The binder covered a surface of a SiaB family protein kinase from Bacteroidota made up of an exposed β-strand edge and the helices on either side of it, one of them near the N-terminus. The binder was a 71-residue miniprotein. All structures and binding outcomes described here were computed by a model, and none was measured.

Target sequence: MQKTVDELLQSAFIHDIKGNAILAFNGVISQDAIVGLGDVLRSELHLTYPLSVVNKIFAIYIEMTQNILHYSSEQVDCNGKSFGKGAVFVFEIMGGYELVTVNVISEKQHRYLEKKCNLINSLNKEDIKEFYLKRRRKIAETESKGAGLGFIDIVRRSGNQVIFDFEPVDNDKFLFYLRSKILTE

Starting binder sequence: QISARELIKEVARLSKELRKEPSEEVKEEFKRVTSEFEKRGMIVVVFGSNASNSPESAKELMEKLLKIIKQ

The two are predicted to dock like this:
Amino acid sequence: MQKTVDELLQSAFIHDIKGNAILAFNGVISQDAIVGLGDVLRSELHLTYPLSVVNKIFAIYIEMTQNILHYSSEQVDCNGKSFGKGAVFVFEIMGGYELVTVNVISEKQHRYLEKKCNLINSLNKEDIKEFYLKRRRKIAETESKGAGLGFIDIVRRSGNQVIFDFEPVDNDKFLFYLRSKILTE
Amino acid sequence: QISARELIKEVARLSKELRKEPSEEVKEEFKRVTSEFEKRGMIVVVFGSNASNSPESAKELMEKLLKIIKQ
């Protein structure tokens, strides 16, 4: 990704978040990186919140970071495995948290993600439940971990629509910005 | 070889130390650990909730960390 952490924090998509960044990362989102960042996140959250709240935020964190690992258009080979590059931010805001991810995507992914995010955001609570159960059944039937991007789980767990945007970059590529707001009440 | 998990935990610890009048030892260790991240194509900054009061505080820490890396 051409942007630094500082440049991302100053971006139009992120600069308006009213809160403090408690975690910022840009680089290869390997399984080890997800675990390490997750350990830091859990440690910080556990100081303030009960386990149920920590687990909700952590589950969304996992979905969002797994999306980078699997589907970033910037894949890096590491010890025979392929991992996506991207940025992860966690902000402490009034009444909760905002999780943000940024990764490079292709033009084909842009068209798919725009349709997918708009569809997921159009669902009411009953549609979200039905869509979630349908996705679970499909995973069970295929015995495949290829469950797609997990946006339905992000919305279901957070109780909020995802916030997303696309920024054109060189050669038919886009930055994909994804944001999930999680109230801890 | 040190894992990404272990390096991230070390950067998290050092980032917290850098918020408190850091010694030259802490600054040098931070440069060493972030150099290892750079070899792996990673840039990480961990602020921690205990030190965060406002976006300006996080920005000031980030500027300080970037200065240490580049010096």
């Amino acid at each position: 990704m051409q942007k630094t952490v500082d440049e991302l924090l100053q971006s139009a998509f992120i600069h308006d978040i009213k809160g403090n960044a408690i975690l910022a990362f840009n680089g290869v989102i390997s399984q080890d990186a997800i675990v390490g960042l997750g350990d830091v996140l859990r440690s910080e959250l556990h100081l303030t919140y009960p386990l149920s709240v920590v687990n909700k935020i952590f589950a969304i964190y996992i979905e969002m970071t797994q999306n980078i690992l699997h589907y970033s258009s910037e894949q890096v080979d590491c010890n025979g495995k392929s991992f996506g590059k991207g940025a992860v931010f966690v902000f402490e805001i009034m009444g909760g948290y905002e999780l943000v991810t940024v990764n490079v995507i292709s033009e084909k992914q842009h068209r798919y993600l725009e349709k997918k995010c708009n569809l997921i955001n159009s669902l009411n609570k009953e549609d979200i439940k039905e869509f979630y159960l349908k996705r679970r059944r499909k995973i069970a039937e295929t015995e495949s971990k290829g469950a797609g991007l997990g946006f339905i789980d992000i919305v279901r767990r957070s109780g909020n629509q995802v916030i997303f945007d696309f920024e054109p970059v060189d050669n038919d590529k886009f930055l994909f910005y994804l944001r999930s707001k999680i109230l801890t009440e | 070889q040190i894992s990404a998990r272990e390096l991230i935990k070390e950067v998290a610890r050092l980032s917290k130390e850098l918020r408190k009048e850091p010694s030259e030892e802490v600054k040098e260790e931070f440069k060493r650990v972030t150099s290892e991240f750079e070899k792996r194509g990673m840039i990480v900054v961990v602020f921690g909730s205990n030190a965060s009061n406002s976006p300006e505080s996080a920005k000031e820490l980030m500027e300080k960390l970037l200065k240490i890396i580049k010096q």

At the start, binder residues Ile43, Val45, Phe47 and Gly48 formed backbone hydrogen bonds with target Asn26, Ala24 and Ile22, extending the target's sheet. The binder's first helix lay along the target helix running from Asp32 to Glu44, with salt bridges from binder Arg5 to Asp39 and from binder Lys16 to Glu44. On the other flank, binder Met62 met target Val5 and Leu9. Each variant was compared with its parent, the best design up to that point, and all mutations were in the binder.

The first variant, p.Pro55Ala, left predicted binding about the same. Pro55 sat in a loop and only grazed target Asn20, and alanine made no lasting contact. Binder Phe47 picked up target Leu23 while losing its backbone hydrogen bond to Ile22. The proline ring appeared to contribute little, and the starting design remained the parent.

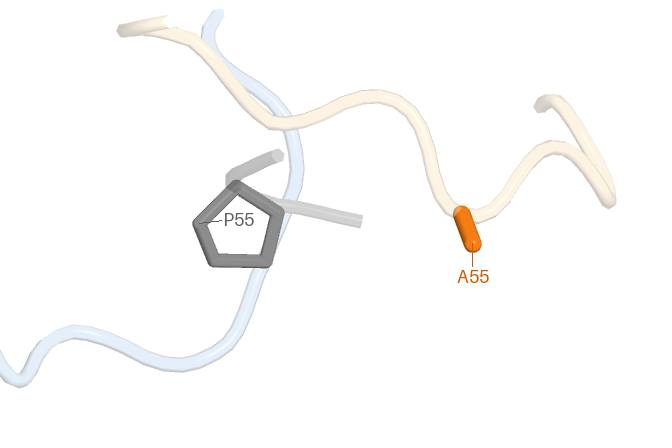
The p.Pro55Ala site, with the old binder overlaid on the new pose, the old side chain gray and the new one orange; target residues, blue in these close-ups, were too distant to draw here. These views use one predicted model apiece and draw its polar contacts as dashes; the text counts only contacts that most of the models share.

With p.Ile43Glu came a large predicted gain. Ile43, on the pairing strand, had offered only its backbone hydrogen bond to target Asn26. Glutamate kept that bond, rested against target Val5 and hydrogen-bonded to its backbone. Val5 lay near the start of a helix, where unpaired amide groups and a partial positive charge tend to suit a carboxylate, so the glutamate probably acted as a cap. Although binder Lys16 lost its salt bridge to target Glu44, this variant became the parent.

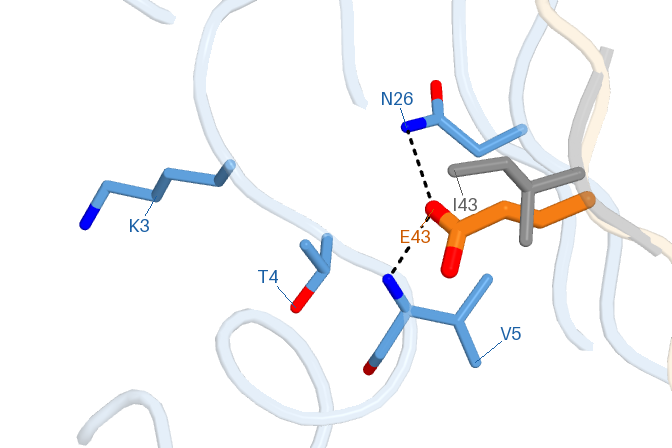
The p.Ile43Glu mutation beside target Lys3, Thr4, Val5 and Asn26.

Further along the strand, p.Val45Ser gave a predicted loss and was dropped. Both residues made the same backbone hydrogen bond to target Ala24, though binder Asn53 lost its bond to Asn20. These contacts explained little. Serine is smaller, more polar and less inclined to form strands than valine, and may have supported the pairing less well.

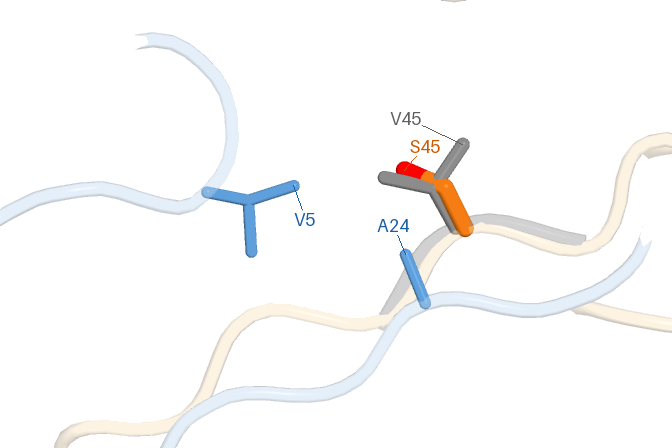
The p.Val45Ser mutation with target Val5 and Ala24.

The combination p.Glu43Lys + p.Ser54Thr produced a large predicted loss. Lys43 retained the backbone pairing with target Asn26 but neither hydrogen-bonded to Val5 nor touched it. In the loop, Thr54 lacked the backbone hydrogen bond that Ser54 had made to target Asn20. Binder Met62 also left Asp6, while the Lys16 salt bridge returned. A positive charge at the helix start was a plausible cause, but the two mutations could not be separated, and neither was kept.

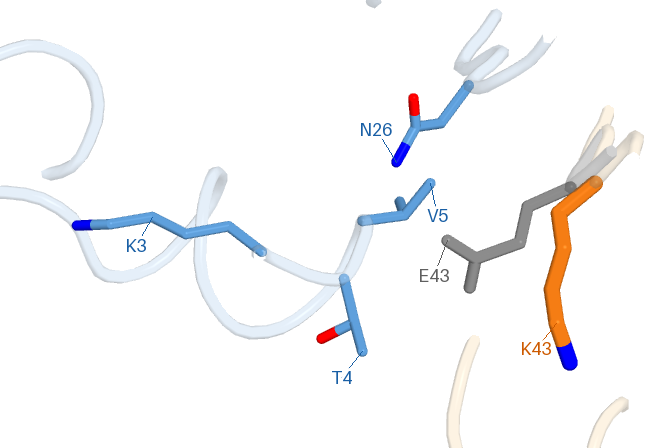
The p.Glu43Lys mutation near target Lys3, Thr4, Val5 and Asn26.

A predicted loss also followed p.Glu43Asp. Aspartate reproduced glutamate's contacts with target Val5 and Asn26, the Lys16 salt bridge re-formed, and binder Phe37 reached target Phe25, so the contacts did not account for the result. Being one methylene shorter, aspartate may have reached the helix start with poorer geometry. Glu43 stayed.

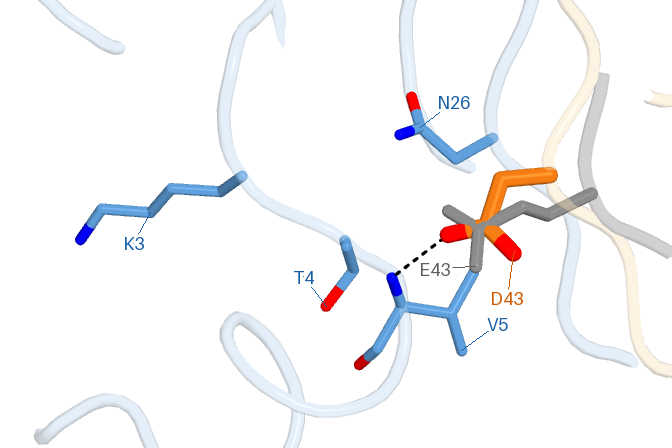
The p.Glu43Asp mutation alongside target Lys3, Thr4, Val5 and Asn26.

Two loop mutations, p.Gly48Ser + p.Asn53Leu, together brought a predicted loss. Gly48 had made a backbone hydrogen bond to target Ile22, whereas serine merely brushed Ile22 and Glu44. Leu53 still lay against target Asn20 but lacked the hydrogen bond made by Asn53. Binder Met62 lost Asp6, and Lys16 regained its salt bridge. Glycine may have allowed a backbone shape that completed the strand pairing, although either mutation could have been responsible. Both were discarded.

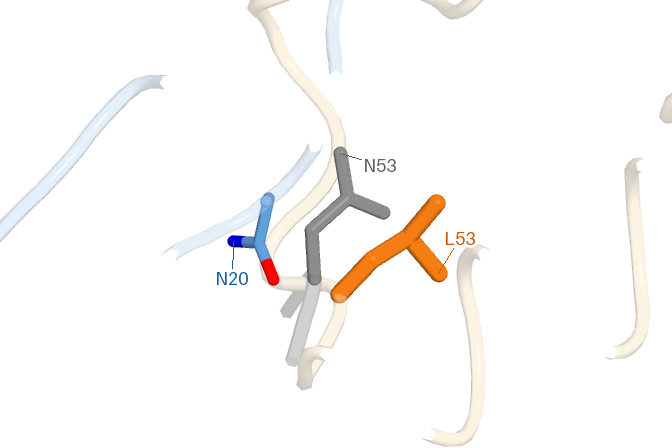
The p.Asn53Leu mutation next to target Asn20.

For p.Asn53His, the prediction was essentially unchanged, and so was the parent. Histidine gave up both the hydrogen bond and the packing that Asn53 had with target Asn20, with no persistent contact in their place. That interaction therefore seemed dispensable, which cast more suspicion on p.Gly48Ser in the previous variant without proving the case.

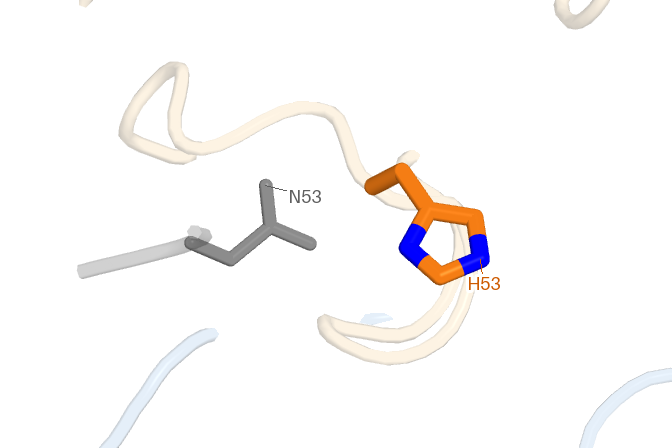
The p.Asn53His site, with the old binder overlaid on the new pose and no target residue near enough to draw.

In the third helix, p.Met62Thr led to a predicted loss and was not retained. Methionine had rested against target Val5 and Asp6, while threonine only skimmed Leu9. Binder Asn53 also lost its bond to Asn20. A short, β-branched side chain probably could not span the gap to the target's N-terminal helix as the long, flexible methionine had.

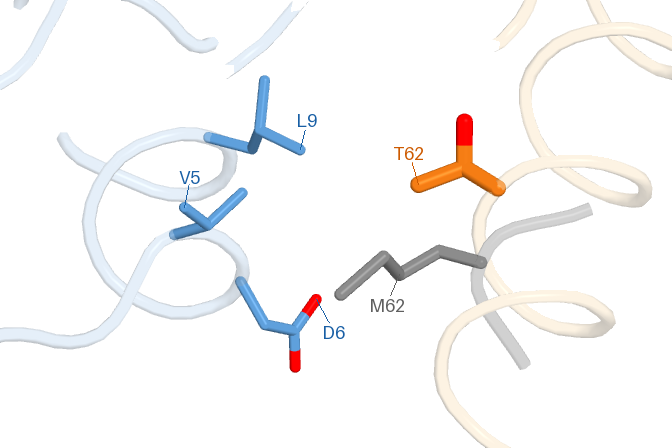
The p.Met62Thr mutation facing target Val5, Asp6 and Leu9.

The first-helix pair p.Ala4Ile + p.Ala12Asn was neutral in the prediction. Position 4 exchanged target Asp32 for Ala33, and Asn12 settled against target Val40, which alanine had hardly reached. Meanwhile, binder Arg5 lost Gly36, Ile8 lost Ala33, and Asn53 lost its bond to Asn20. The larger side chains seemed to redistribute contact without improving the fit, and the parent stood.

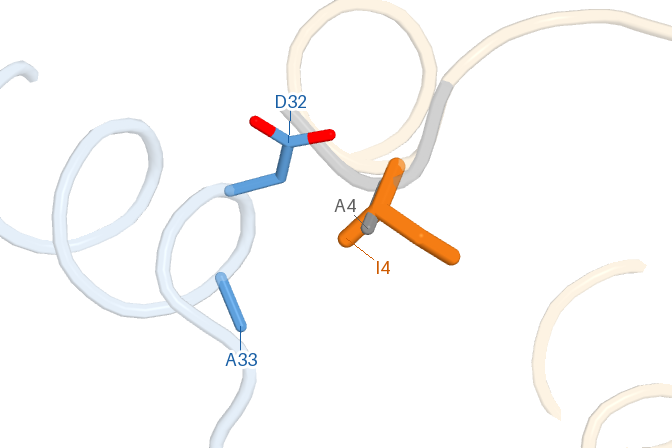
The p.Ala4Ile mutation with target Asp32 and Ala33.

No appreciable predicted change came from p.Ser54Asn, which was set aside. Serine's backbone hydrogen bond to target Asn20 gave way to a glancing contact. Since this bond could apparently be spared, its absence was an unlikely explanation for the large loss with p.Glu43Lys + p.Ser54Thr.

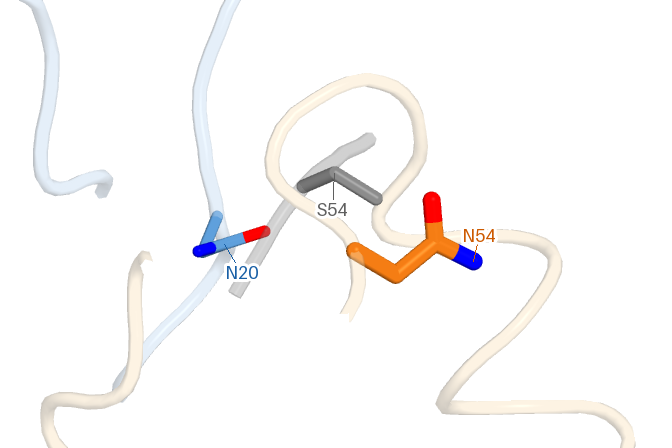
The p.Ser54Asn mutation close to target Asn20.

The single mutation p.Glu43Arg resulted in a large predicted loss. Like lysine, arginine kept the backbone bond to target Asn26 and lost all hold on Val5. Binder Val46 left Val40 and Met62 left Asp6, and the Lys16 salt bridge and a Phe37 contact with target Phe25 did not compensate. With no second mutation involved, this supported the inference that the helix start favored a negatively charged hydrogen-bond acceptor. Glu43 was again retained.

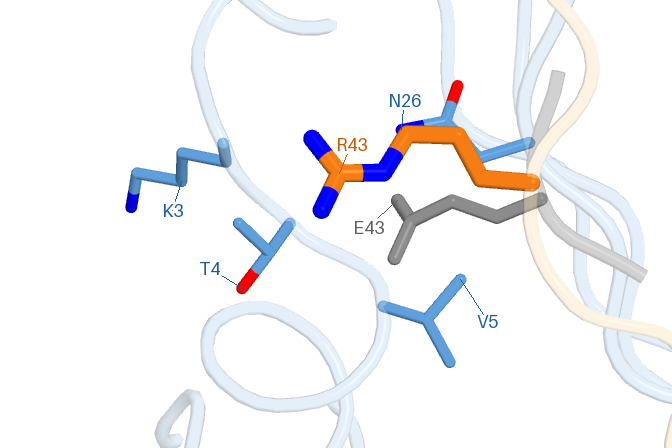
The p.Glu43Arg mutation near target Lys3, Thr4, Val5 and Asn26.

The p.Val45Tyr variant showed a predicted gain. Tyrosine preserved the backbone hydrogen bond to target Ala24 and reached across to Val5, which valine had not contacted. Binder Gly41 added a backbone bond to target Val28, lengthening the pairing, and Ala58 met Ala21, while Asn53 lost its bond to Asn20. The order of tyrosine, then valine, then serine suggested that this position rewarded a bulky, strand-favoring side chain with nonpolar surface. This variant became the new parent.

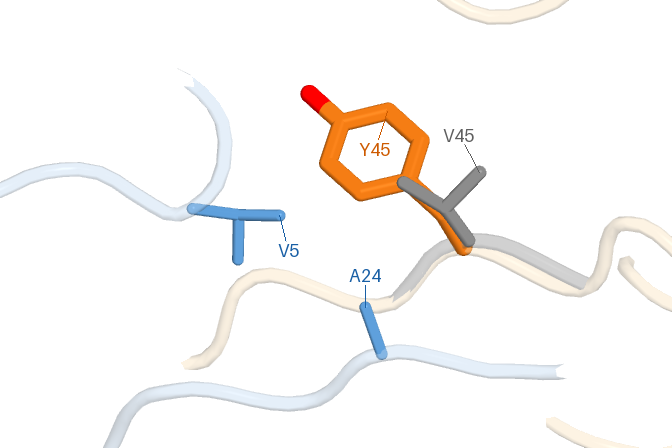
The p.Val45Tyr mutation beside target Val5 and Ala24.

At the neighboring strand position, p.Val44Glu incurred a large predicted loss. Valine had lain against target Phe25. The binder now adopted a different placement, in which the new glutamate touched target Thr4 and Val5 and hydrogen-bonded to Asn26 and the Val5 backbone, while Glu43 lost its Val5 contacts. Binder Ala4 left Asp32, although Ala12, Lys16 and Phe37 gained contacts. Adjacent strand residues point to opposite faces, so the charge probably fitted poorly on the hydrophobic Phe25 side and pulled the strand out of register. Val44 was kept.

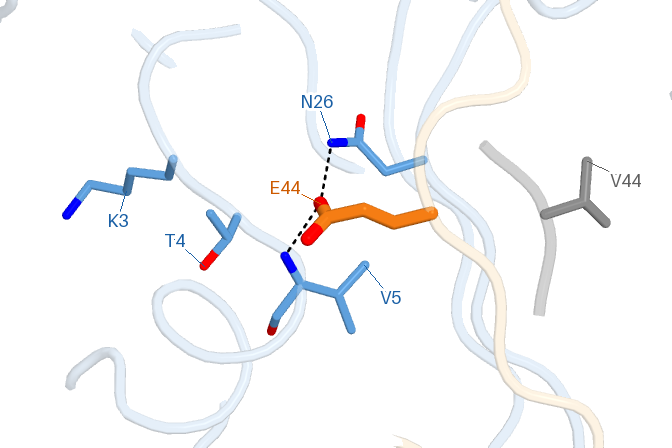
The p.Val44Glu mutation with target Lys3, Thr4, Val5 and Asn26, the old binder overlaid on the new pose.

Together, p.Pro55Lys + p.Ala58Trp yielded a predicted gain. Neither proline nor lysine at loop position 55 held a contact with the target. In the third helix, Ala58 had touched only target Ala21, whereas tryptophan spread over Leu9, Asn20 and Ala21 and hydrogen-bonded to the Gly19 backbone. Binder Asn50 also came against Asn20. The indole, with its broad surface and NH donor, was the likelier contributor, but it was never tested alone. Both mutations were carried into the parent.

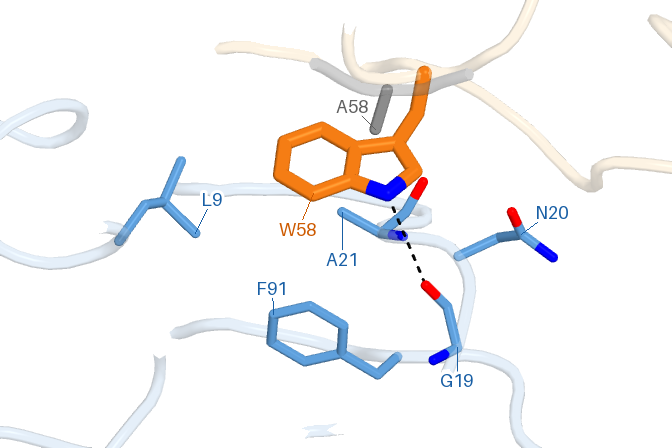
The p.Ala58Trp mutation among target Leu9, Gly19, Asn20, Ala21 and Phe91.

Predicted binding held level with p.Arg5His. Histidine maintained the first helix's contacts with target Val35 and Gly36 and replaced the salt bridge to Asp39 with a hydrogen bond. A polar partner seemed to serve Asp39 about as well as a full charge, and the parent kept Arg5.

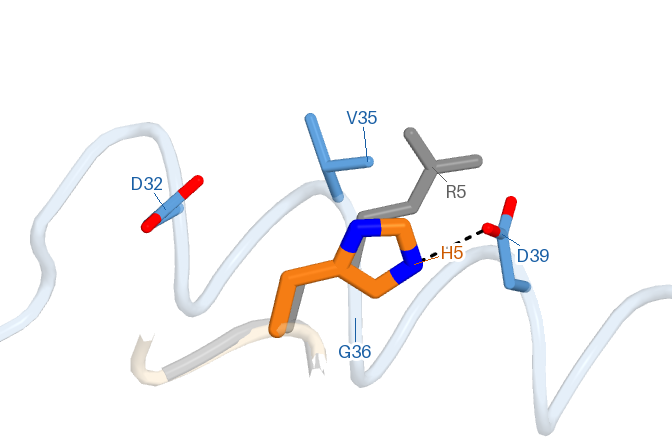
The p.Arg5His mutation opposite target Asp32, Val35, Gly36 and Asp39.

The p.Ser3Arg mutation made no real difference to the prediction and was not adopted. Both side chains, in the loop before the first helix, only grazed target Asp32. Binder Arg5 abandoned Val35, Gly36 and Asp39 for a salt bridge with Asp32, to which the backbones of Ala4 and Arg5 also hydrogen-bonded. This end of the helix apparently had alternative arrangements of similar worth.

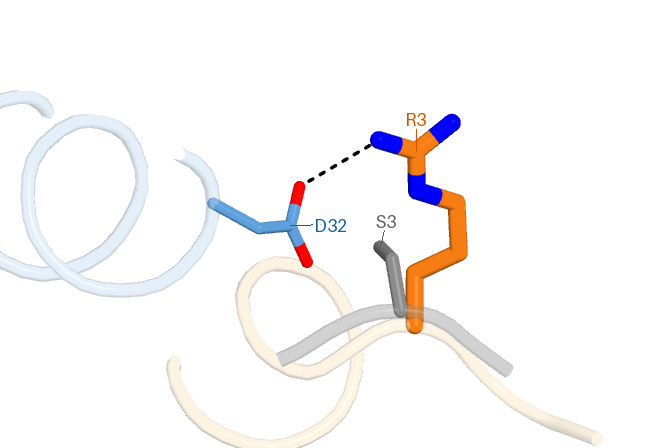
The p.Ser3Arg mutation near target Asp32.

The best design overall was p.Ile43Glu + p.Val45Tyr + p.Pro55Lys + p.Ala58Trp, a large predicted gain over the start, with a confidently modelled interface.

Final binder sequence: QISARELIKEVARLSKELRKEPSEEVKEEFKRVTSEFEKRGMEVYVFGSNASNSKESWKELMEKLLKIIKQ

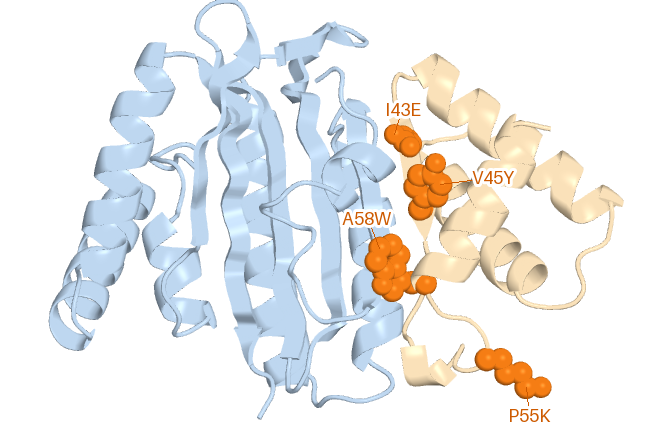
The whole final complex, with the target pale blue, the binder pale orange and the side chains that differ from the start as orange spheres.

The predictions favored a binder that paired with the target strand from Ile22 to Val28 and used its side chains to grip the N-terminal helix. Binder position 43 did best with glutamate, hydrogen-bonded to the target Val5 backbone; aspartate was poorer and a positive charge much poorer. Position 44 favored hydrophobic valine against target Phe25, position 45 a large aromatic reaching Val5, and position 62 a long side chain such as methionine. Tryptophan at 58 and glycine at 48 were also favored, though only on evidence from paired mutations. Binder positions 3, 4, 5, 12 and 53 to 55 tolerated some substitution, and the Lys16 salt bridge to target Glu44 returned in several variants that nonetheless lost ground. The changes to avoid, by these predictions, were a basic residue at 43, an acid at 44, and small polar side chains at 45 or 62.